Target: sulfate adenylyltransferase from Corallincola (the sequence may be one domain of it), MIKNTFFAALLWMTTFPLWAMDSHPSNYFSDQALANIEQTYGVDARANVLAWQTLIDDGLQLSSDDEKLLLTNQFLNQMAFISDMEHWQQEDYWATPLEFIATSGGDCEDYSVAKLATLKMMGVSSEKLRLMYVKNIADNQPHMVLTYHPRHGDIPLVLDNLDQEIRPASERTDLLPIISFNDDGQWLARVQGRGGKVKEEGGAFWQELMERIEKQI
Starting binder, a 90-residue minibinder: MEKTDEEKWIEGKMKGNLEKLTEDDFEEFEKMAAKTFKKLLLFFAIISGDDDEEELKEKIEKLEKVYKRVLKIFKKYKKLYKELKKKKKK

The predicted pose of the binder on its target:
Amino acid sequence: MIKNTFFAALLWMTTFPLWAMDSHPSNYFSDQALANIEQTYGVDARANVLAWQTLIDDGLQLSSDDEKLLLTNQFLNQMAFISDMEHWQQEDYWATPLEFIATSGGDCEDYSVAKLATLKMMGVSSEKLRLMYVKNIADNQPHMVLTYHPRHGDIPLVLDNLDQEIRPASERTDLLPIISFNDDGQWLARVQGRGGKVKEEGGAFWQELMERIEKQI
Amino acid sequence: MEKTDEEKWIEGKMKGNLEKLTEDDFEEFEKMAAKTFKKLLLFFAIISGDDDEEELKEKIEKLEKVYKRVLKIFKKYKKLYKELKKKKKK
Repeated sequence: MIKNTFFAALLWMTTFPLWAMDSHPSNYFSDQALANIEQTYGVDARANVLAWQTLIDDGLQLSSDDEKLLLTNQFLNQMAFISDMEHWQQEDYWATPLEFIATSGGDCEDYSVAKLATLKMMGVSSEKLRLMYVKNIADNQPHMVLTYHPRHGDIPLVLDNLDQEIRPASERTDLLPIISFNDDGQWLARVQGRGGKVKEEGGAFWQELMERIEKQI
Repeated sequence: MEKTDEEKWIEGKMKGNLEKLTEDDFEEFEKMAAKTFKKLLLFFAIISGDDDEEELKEKIEKLEKVYKRVLKIFKKYKKLYKELKKKKKK
């Protein structure tokens, strides 16, 4: 168990260079990385990663963010919705976008994070992309979606694993928005005044992360 | 000045949205936040190819600040939610 996890983490550190390209690039992952993915997760996983690489290459050739959004939402929405316990035998497994795509399944965070990563790799400005916590009225569950903001302050478009179409947020009356933010720390939620400090969670998060990185490298 | 359309969409519904939540919803949102930032951090740390310990630490600290901010917002909303529930019980 530990040795397999260590090898998987090591493969990921050595296989994920992102290169700037002026034409249609064909390889984000080395042949060795693809072979290791196949050995770890099977032949279908290798095919999924190659399809993901092709998706990103195709997206880079598009001039329209809207077309990139459509390709990304369609591709990633093909993944199966599966709980962490069922999929990885852990309640709160830290699947990366690569693990999500290679294994073809995950939960709403997996879709949203993978869509964010994919669109950034296609050249969509990170300033236009946010993660949004919502409550889905139809199933009464907390949910996460990705939002695309064509211009600052406009009603965003929603990329949701539960909706094959990309709709303006104003048409998603089935979602109760709670917090919206991007990975640069910009967010929309109106928090008046200064929030109280959360002392212990920052430290615990840091320790767990460093332990996992050291353990799996 | 005038609120953006996005701000109107979120701010105008915030109190009504909080009334539709449960205690379990906040716990789940906090779990989702923790998983999201760990996934982002691990993925970008691995794919960056930046093995310099100081550079990795800076990326980790930046994402940790974002995570702490999200948790502070959920904590504030949870307090407001509890106050709204107390008023309705009376």

Every structure and every change in binding described here comes from a computational model judging predicted interfaces, not from a laboratory measurement, so whether any of these designs really binds is unknown.

## Variant 1: positions 25 and 42

The first variant combined two swaps in the binder's helix 2: D to Y at position 25 and L to I at position 42. Predicted affinity fell sharply, and the starting design remained the incumbent. In that design, D25 formed a salt bridge with the target's K135 and also lay against P142, while L42 touched T96 and R212. The model could not place the variant with confidence, so there are no new contacts to read. Tyrosine has no negative charge to offer K135, which may explain part of the fall, but the two swaps were not separated.

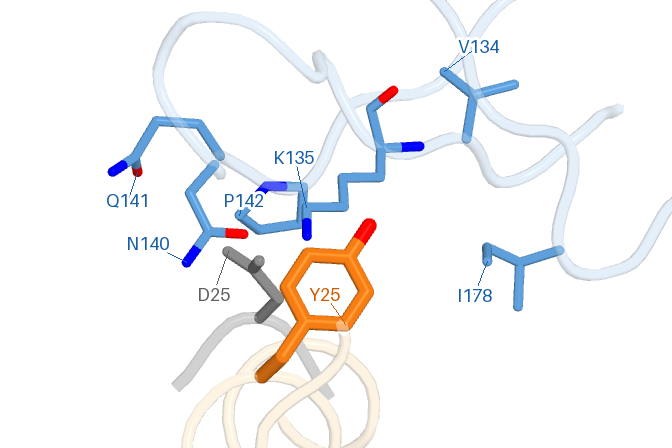
D to Y at position 25, old side chain in gray and new one in orange, with target residues including K135 and P142 in blue. These views use one predicted model apiece and draw its polar contacts as dashes; the description keeps to bonds found in a majority of the models.

## Variant 2: positions 60 and 74

Next came two swaps in helix 3: I to A at position 60 and F to Y at position 74. The predicted affinity of the pair was far below the incumbent's, so neither was carried forward. I60 had rested on the target's W206 and L209, and F74 on Y133, I178 and I179. Again the model gave no reliable placement. Alanine offers less hydrophobic surface than isoleucine, and tyrosine brings a polar hydroxyl to a largely greasy patch; either change could have hurt, and this variant cannot say which did.

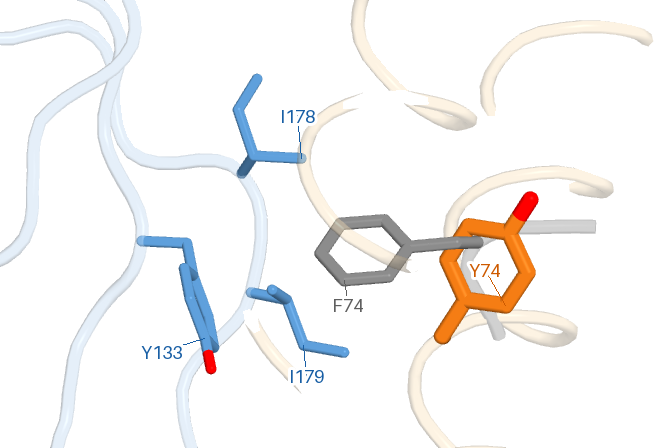
F to Y at position 74, with the target's Y133, I178 and I179.

## Variant 3: position 35

This variant made a single swap in helix 2, K to Y at position 35. It brought a large drop in predicted affinity, and the incumbent stayed in place. K35 had been surrounded by acid: it formed salt bridges with the target's D84, D107 and E109 and sat against D92. No trustworthy pose came back for the tyrosine version. Because this swap was made alone, the loss belongs to it, and the likely reason is that a neutral side chain cannot replace lysine's positive charge among so many negative ones.

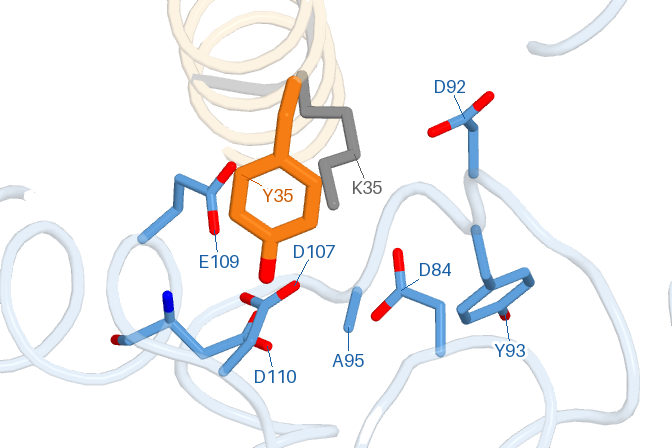
K to Y at position 35, with the variant laid onto the earlier design's pose and target residues including D84, D107 and E109.

## Variant 4: position 37

Also in helix 2, F was changed to M at position 37. Predicted affinity fell, though less steeply than in the variants before it, and the incumbent was kept. Both side chains touched the target's F181, so the contact itself survived. The binder shifted, however. D5 lost its backbone hydrogen bond with G153 and its contact with I155, and L21 came away from K135, while M14, K35 and L42 picked up contacts with I179, E109 and I213. Methionine is hydrophobic but not aromatic, so it may be a poorer partner for F181.

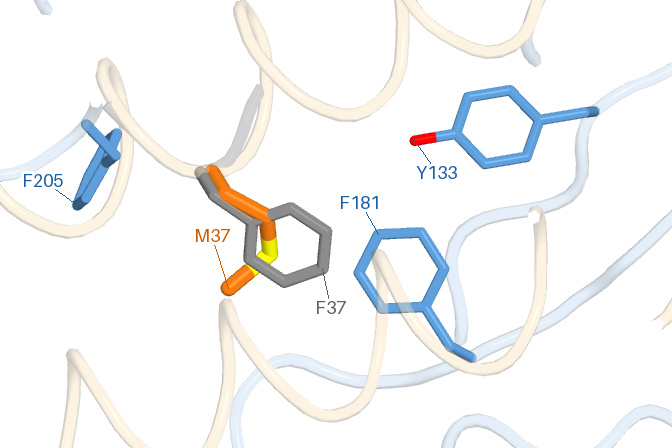
F to M at position 37, with the target's Y133, F181 and F205.

## Variant 5: positions 29 and 73

Two core-facing positions changed together: F to N at position 29 in helix 2 and I to F at position 73 in helix 3. The result was a plain fall in predicted affinity, and the incumbent held. F29 had covered the target's Y133, V134, P142 and I178. N29 kept Y133 and I178 and gained a hydrogen bond to the backbone of V134, but lost the rest. At position 73, the contact with V191 was exchanged for one with F181, while I179 was retained. Asparagine is small and polar, so it probably covers this hydrophobic surface less well, though the shared outcome cannot be assigned to it alone.

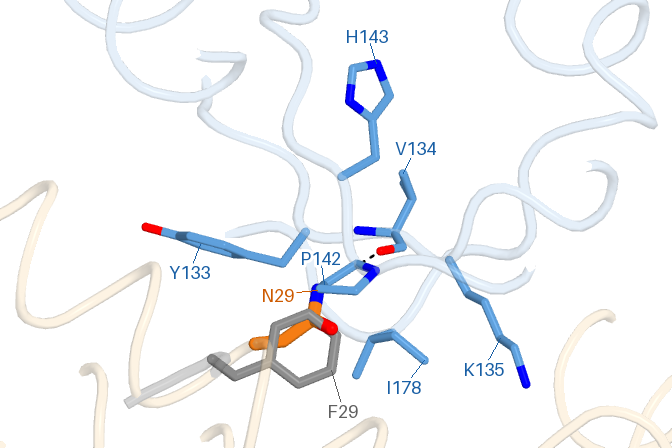
F to N at position 29, with target residues including Y133, V134, P142 and I178.

## Variant 6: position 69

A single swap in helix 3 replaced R with Y at position 69. Predicted affinity rose, and this variant became the new incumbent. R69 had touched only W187 of the target; Y69 reached I179, W187 and V191. The pose moved as well: V66 gained W187, K13 gained P177 and L21 gained L176, at the cost of N17's hydrogen bond to the backbone of P177 and a few packing contacts. The surroundings of position 69 are mostly hydrophobic, so an aromatic ring plausibly suits them better than a charged arginine.

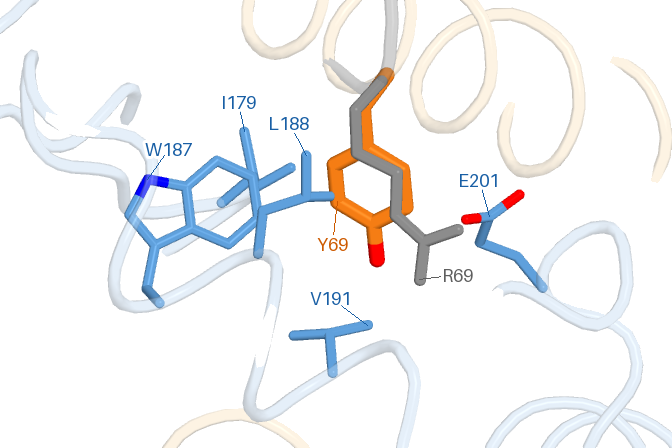
R to Y at position 69, with the old binder laid onto the new pose and target residues including I179, W187 and V191.

## Variant 7: position 29

With Y69 now in place, F was changed to N at position 29, this time alone. Predicted affinity dropped steeply, and the Y69 design remained the incumbent. The phenylalanine had been in contact with Y133, V134, K135, P142 and I178; the asparagine kept only Y133 and I178. Nearby, L21 lost K135 and D25 lost P142, while F26 and A33 gained contacts with I178 and Y133. Here the loss can be credited to the swap itself, and it fits the idea that a small polar side chain leaves this hydrophobic surface poorly covered.

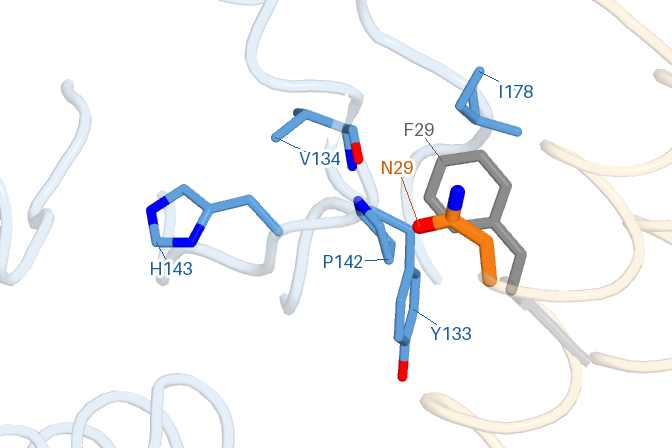
F to N at position 29, with the old binder laid onto the new pose and target residues including Y133, V134, P142 and I178.

## Variant 8: positions 44 and 68

The next variant paired F to W at position 44, in helix 2, with K to D at position 68, in helix 3. Together they raised predicted affinity, and the pair was carried forward in a new incumbent. The contacts at the two positions do not explain why. F44 had touched the target's D183, yet W44 had no lasting contact; K68 had none, and D68 merely grazed V198. Elsewhere, the shifted pose gave E7 a salt bridge with R190, M14 a contact with L176 and L41 one with L209. Those gains may have contributed, but neither swap can be given the credit.

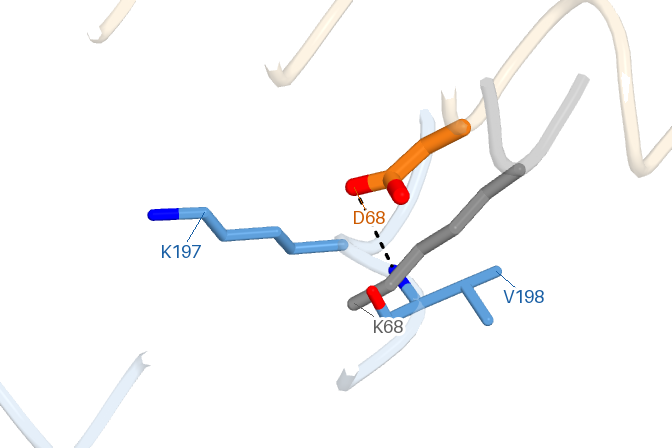
K to D at position 68, with the target's K197 and V198.

## Variant 9: positions 29 and 67

Here F became K at position 29 and Y became H at position 67 in helix 3. Predicted affinity was much lower than the incumbent's, and both swaps were dropped. F29 was again covering Y133, V134, P142 and I178, whereas Y67 had no steady contact with the target. The model found no dependable pose. A charged lysine is probably a poor fit for F29's hydrophobic surroundings, although the histidine's share remains unknown.

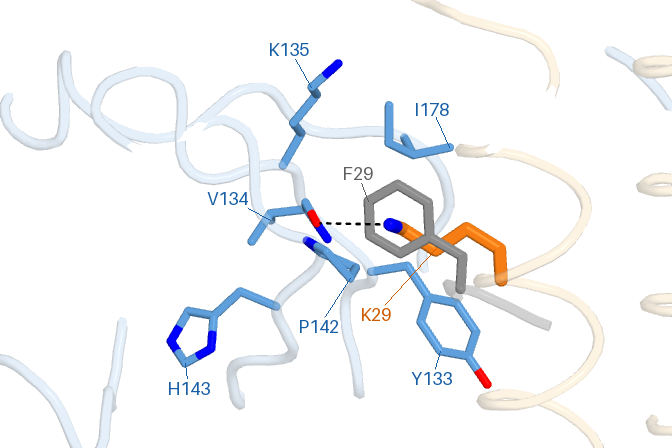
F to K at position 29, with target residues including Y133, V134, P142 and I178.

## Variant 10: position 39

K was swapped for M at position 39 in helix 2. Predicted affinity stayed about where it was, so the incumbent did not change. K39 had rested on the target's W94 and formed a salt bridge with D110. M39 gave up the salt bridge but kept W94 and added packing against E109, D110 and V113. The extra packing may have made up for the lost charge pairing.

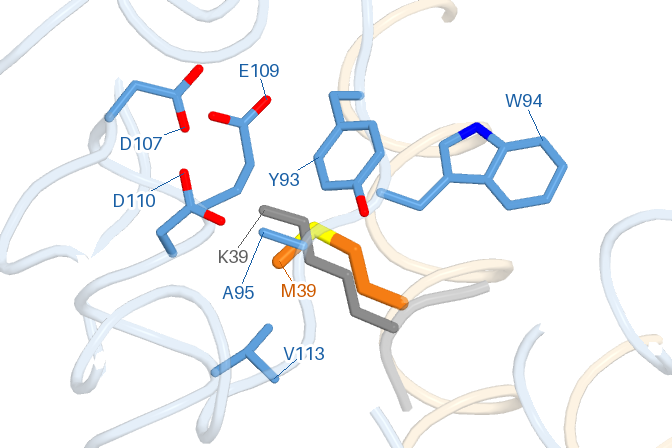
K to M at position 39, with target residues including W94, E109, D110 and V113.

## Variant 11: positions 32 and 59

This variant joined M to P at position 32, in helix 2, with K to Q at position 59, in helix 3. It suffered a large fall in predicted affinity and left the incumbent untouched. M32 had touched E109, Y133, P142 and H143, while K59 had no steady target contact. No confident placement was found. Proline tends to disrupt a helix, which is a likely cause here, though the glutamine was changed at the same time.

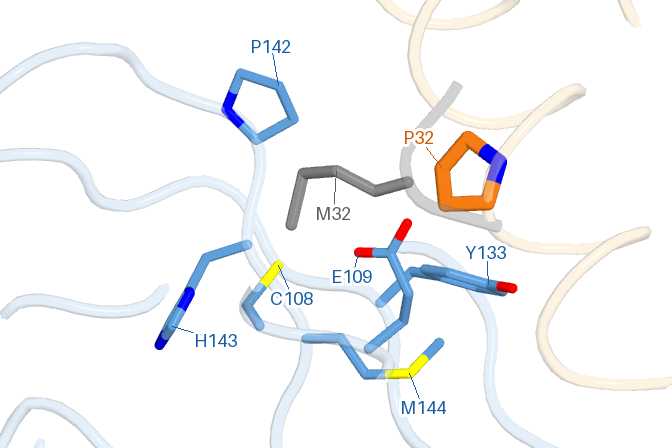
M to P at position 32, with target residues including E109, Y133, P142 and H143.

## Variant 12: position 64

E was changed to N at position 64 in helix 3, with nothing else altered. Predicted affinity fell heavily, and the incumbent stayed. E64 had no steady contact with the target, and the variant yielded no reliable pose, so the contacts offer no explanation. The result is still a useful warning: a residue away from the interface can matter to the prediction.

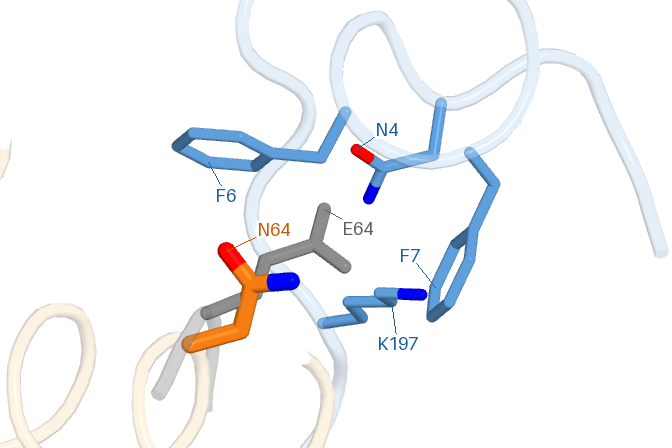
E to N at position 64, with the variant laid onto the earlier design's pose and the target's N4, F6, F7 and K197.

## Variant 13: positions 38 and 68

K became L at position 38 in helix 2, and D went back to K at position 68. Predicted affinity was essentially level with the incumbent's, which was retained. K38 had lain against W94 and F205; L38 kept W94, lost F205 and gained A9. K68 had no steady contact. The pose moved, costing E7 its salt bridge with R190 and K35 its salt bridge with E109, while K13 gained a hydrogen bond to the backbone of T173. Gains and losses may have balanced, but the two swaps cannot be judged separately.

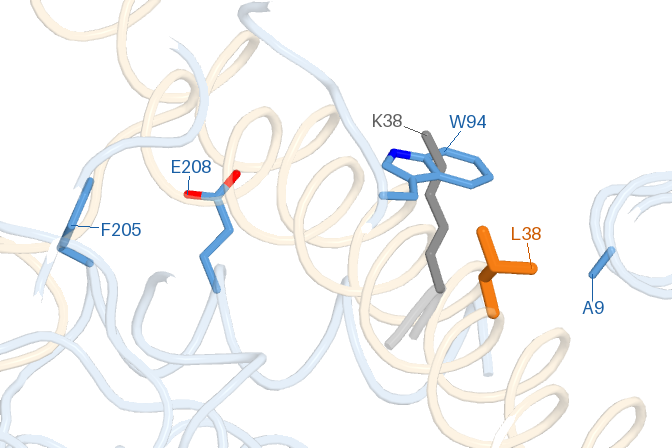
K to L at position 38, with the target's A9, W94, F205 and E208.

## Variant 14: positions 36 and 43

Two helix 2 swaps came next: T to M at position 36 and F to Y at position 43. Predicted affinity was cut sharply, and the incumbent remained. T36 had a hydrogen bond to the target's Y133 and a contact with M144; M36 kept M144 and reached F181, but lost the hydrogen bond. F43 had touched P97, A117 and M121, and Y43 no longer met M121. The salt bridges from E7 to R190 and from K35 to E109 also disappeared. Lost polar contacts may account for some of the fall, with no way to divide it between the swaps.

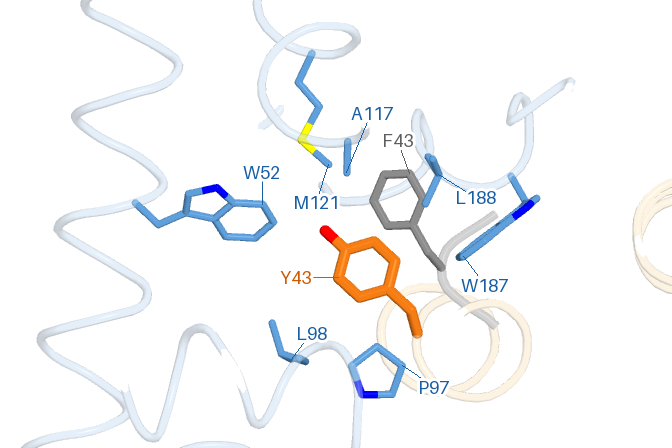
F to Y at position 43, with target residues including P97, A117 and M121.

## Variant 15: positions 7 and 25

This variant exchanged one acid for another twice: E to D at position 7 in helix 1, and D to E at position 25 in helix 2. Predicted affinity plunged, and the incumbent was kept. E7 had paired with R190, and D25 with K135 while also touching P142. Neither replacement held a steady target contact, and the binder shifted. Both swaps preserve charge but change side-chain length, so the right charge alone was apparently not enough.

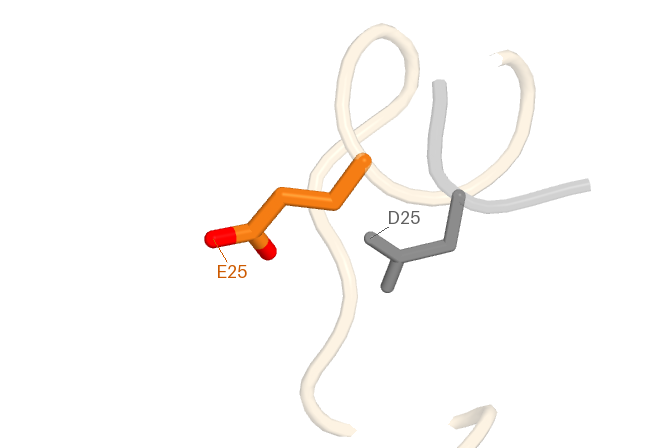
D to E at position 25, with the old binder laid onto the new pose and no target residue close enough to be drawn.

## Variant 16: positions 48 and 53

S was changed to G at position 48, in a loop, and E to K at position 53, in helix 3. Predicted affinity barely moved, and the incumbent stood. Position 48 had no steady target contact before or after, and E53 had only a slight brush with T14, which K53 lost. Since neither residue did much at the interface, a flat result is unsurprising.

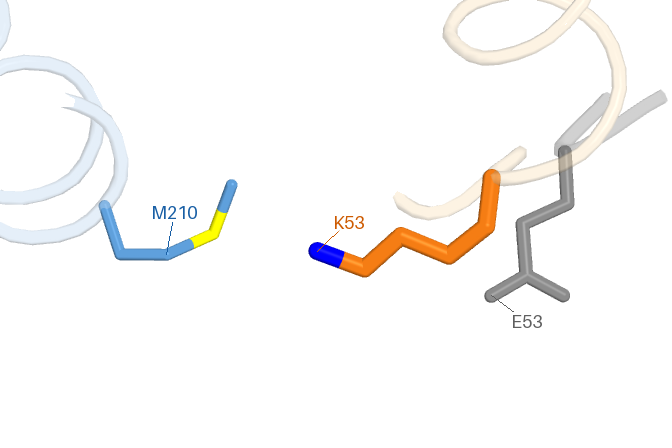
E to K at position 53, with the old binder laid onto the new pose and the target's M210.

## Variant 17: positions 21 and 38

L became M at position 21, in a loop, and K became E at position 38 in helix 2. The pair lowered predicted affinity by a wide margin, and the incumbent survived. L21 had touched K135, L176 and I178, and K38 had rested on W94 and F205. No confident pose emerged. The glutamate reverses the charge at position 38, near the target's acidic E208, so repulsion is one possible cause; the methionine cannot be ruled out.

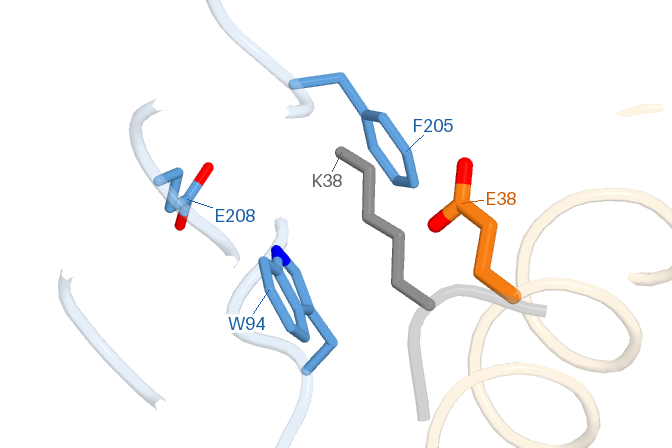
K to E at position 38, with the variant laid onto the earlier design's pose and the target's W94, F205 and E208.

## Variant 18: positions 31 and 74

The pair here was K to R at position 31 in helix 2 and F to Y at position 74 in helix 3. Predicted affinity fell far below the incumbent's, so neither swap was adopted. K31 had made slight contact with E91 and D92, and its replacement keeps the positive charge. F74 had again been set against Y133, I178 and I179. The model could not settle on a pose. The added hydroxyl at position 74 is a plausible culprit, as it was in variant 2, but both times another swap came with it.

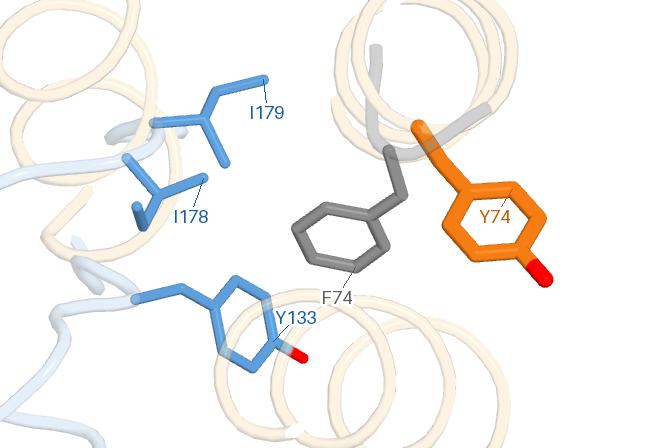
F to Y at position 74, with the variant laid onto the earlier design's pose and the target's Y133, I178 and I179.

## The final design

The best design overall is the incumbent set by variant 8. It carries Y69, W44 and D68, and its predicted affinity is far higher than the starting design's.

Final binder: MEKTDEEKWIEGKMKGNLEKLTEDDFEEFEKMAAKTFKKLLLFWAIISGDDDEEELKEKIEKLEKVYDYVLKIFKKYKKLYKELKKKKKK

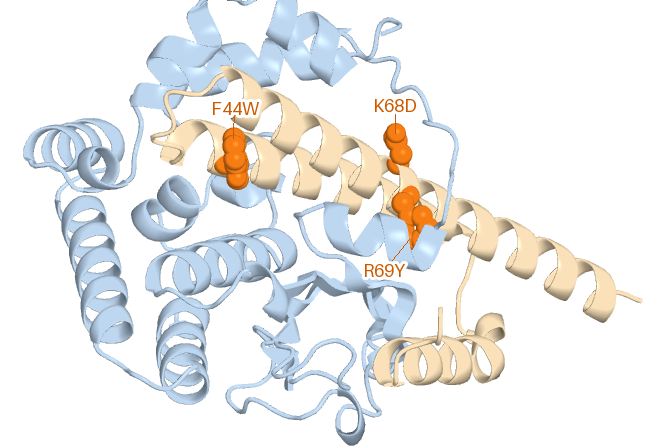
The whole final complex, with the target in pale blue, the binder in pale orange, and the side chains that differ from the start as orange spheres.

## What this target wants from a binder

The predictions favor a hydrophobic centre flanked by well-placed charges. F29, F37, Y69, V70, I73 and F74 cover a target surface that includes Y133, I178, I179, F181 and W187. Position 29 has the clearest demand: phenylalanine outscored asparagine both times, once in isolation, and also lysine in a paired variant. Position 37 favors phenylalanine over methionine, and position 69 favors tyrosine over arginine. Tyrosine at position 74 failed twice, always in company, so keeping phenylalanine there is the cautious choice.

Charge matters most clearly at position 35, where lysine faces D84, D107 and E109 and a neutral tyrosine was costly. Aspartate at position 25, opposite K135, is best left alone, though both of its replacements were tested alongside other swaps. Lysine at position 39 is more negotiable, since methionine did about as well. At position 38, leucine was tolerated in one pair, while glutamate appeared in a pair that failed.

The things to avoid are polar or charged side chains against the hydrophobic centre, loss of the positive charge at position 35 and, more tentatively, proline within helix 2. Contacts are not the whole story, either: E64 touches nothing steadily, yet replacing it was costly, and the benefit of W44 with D68 remains unexplained.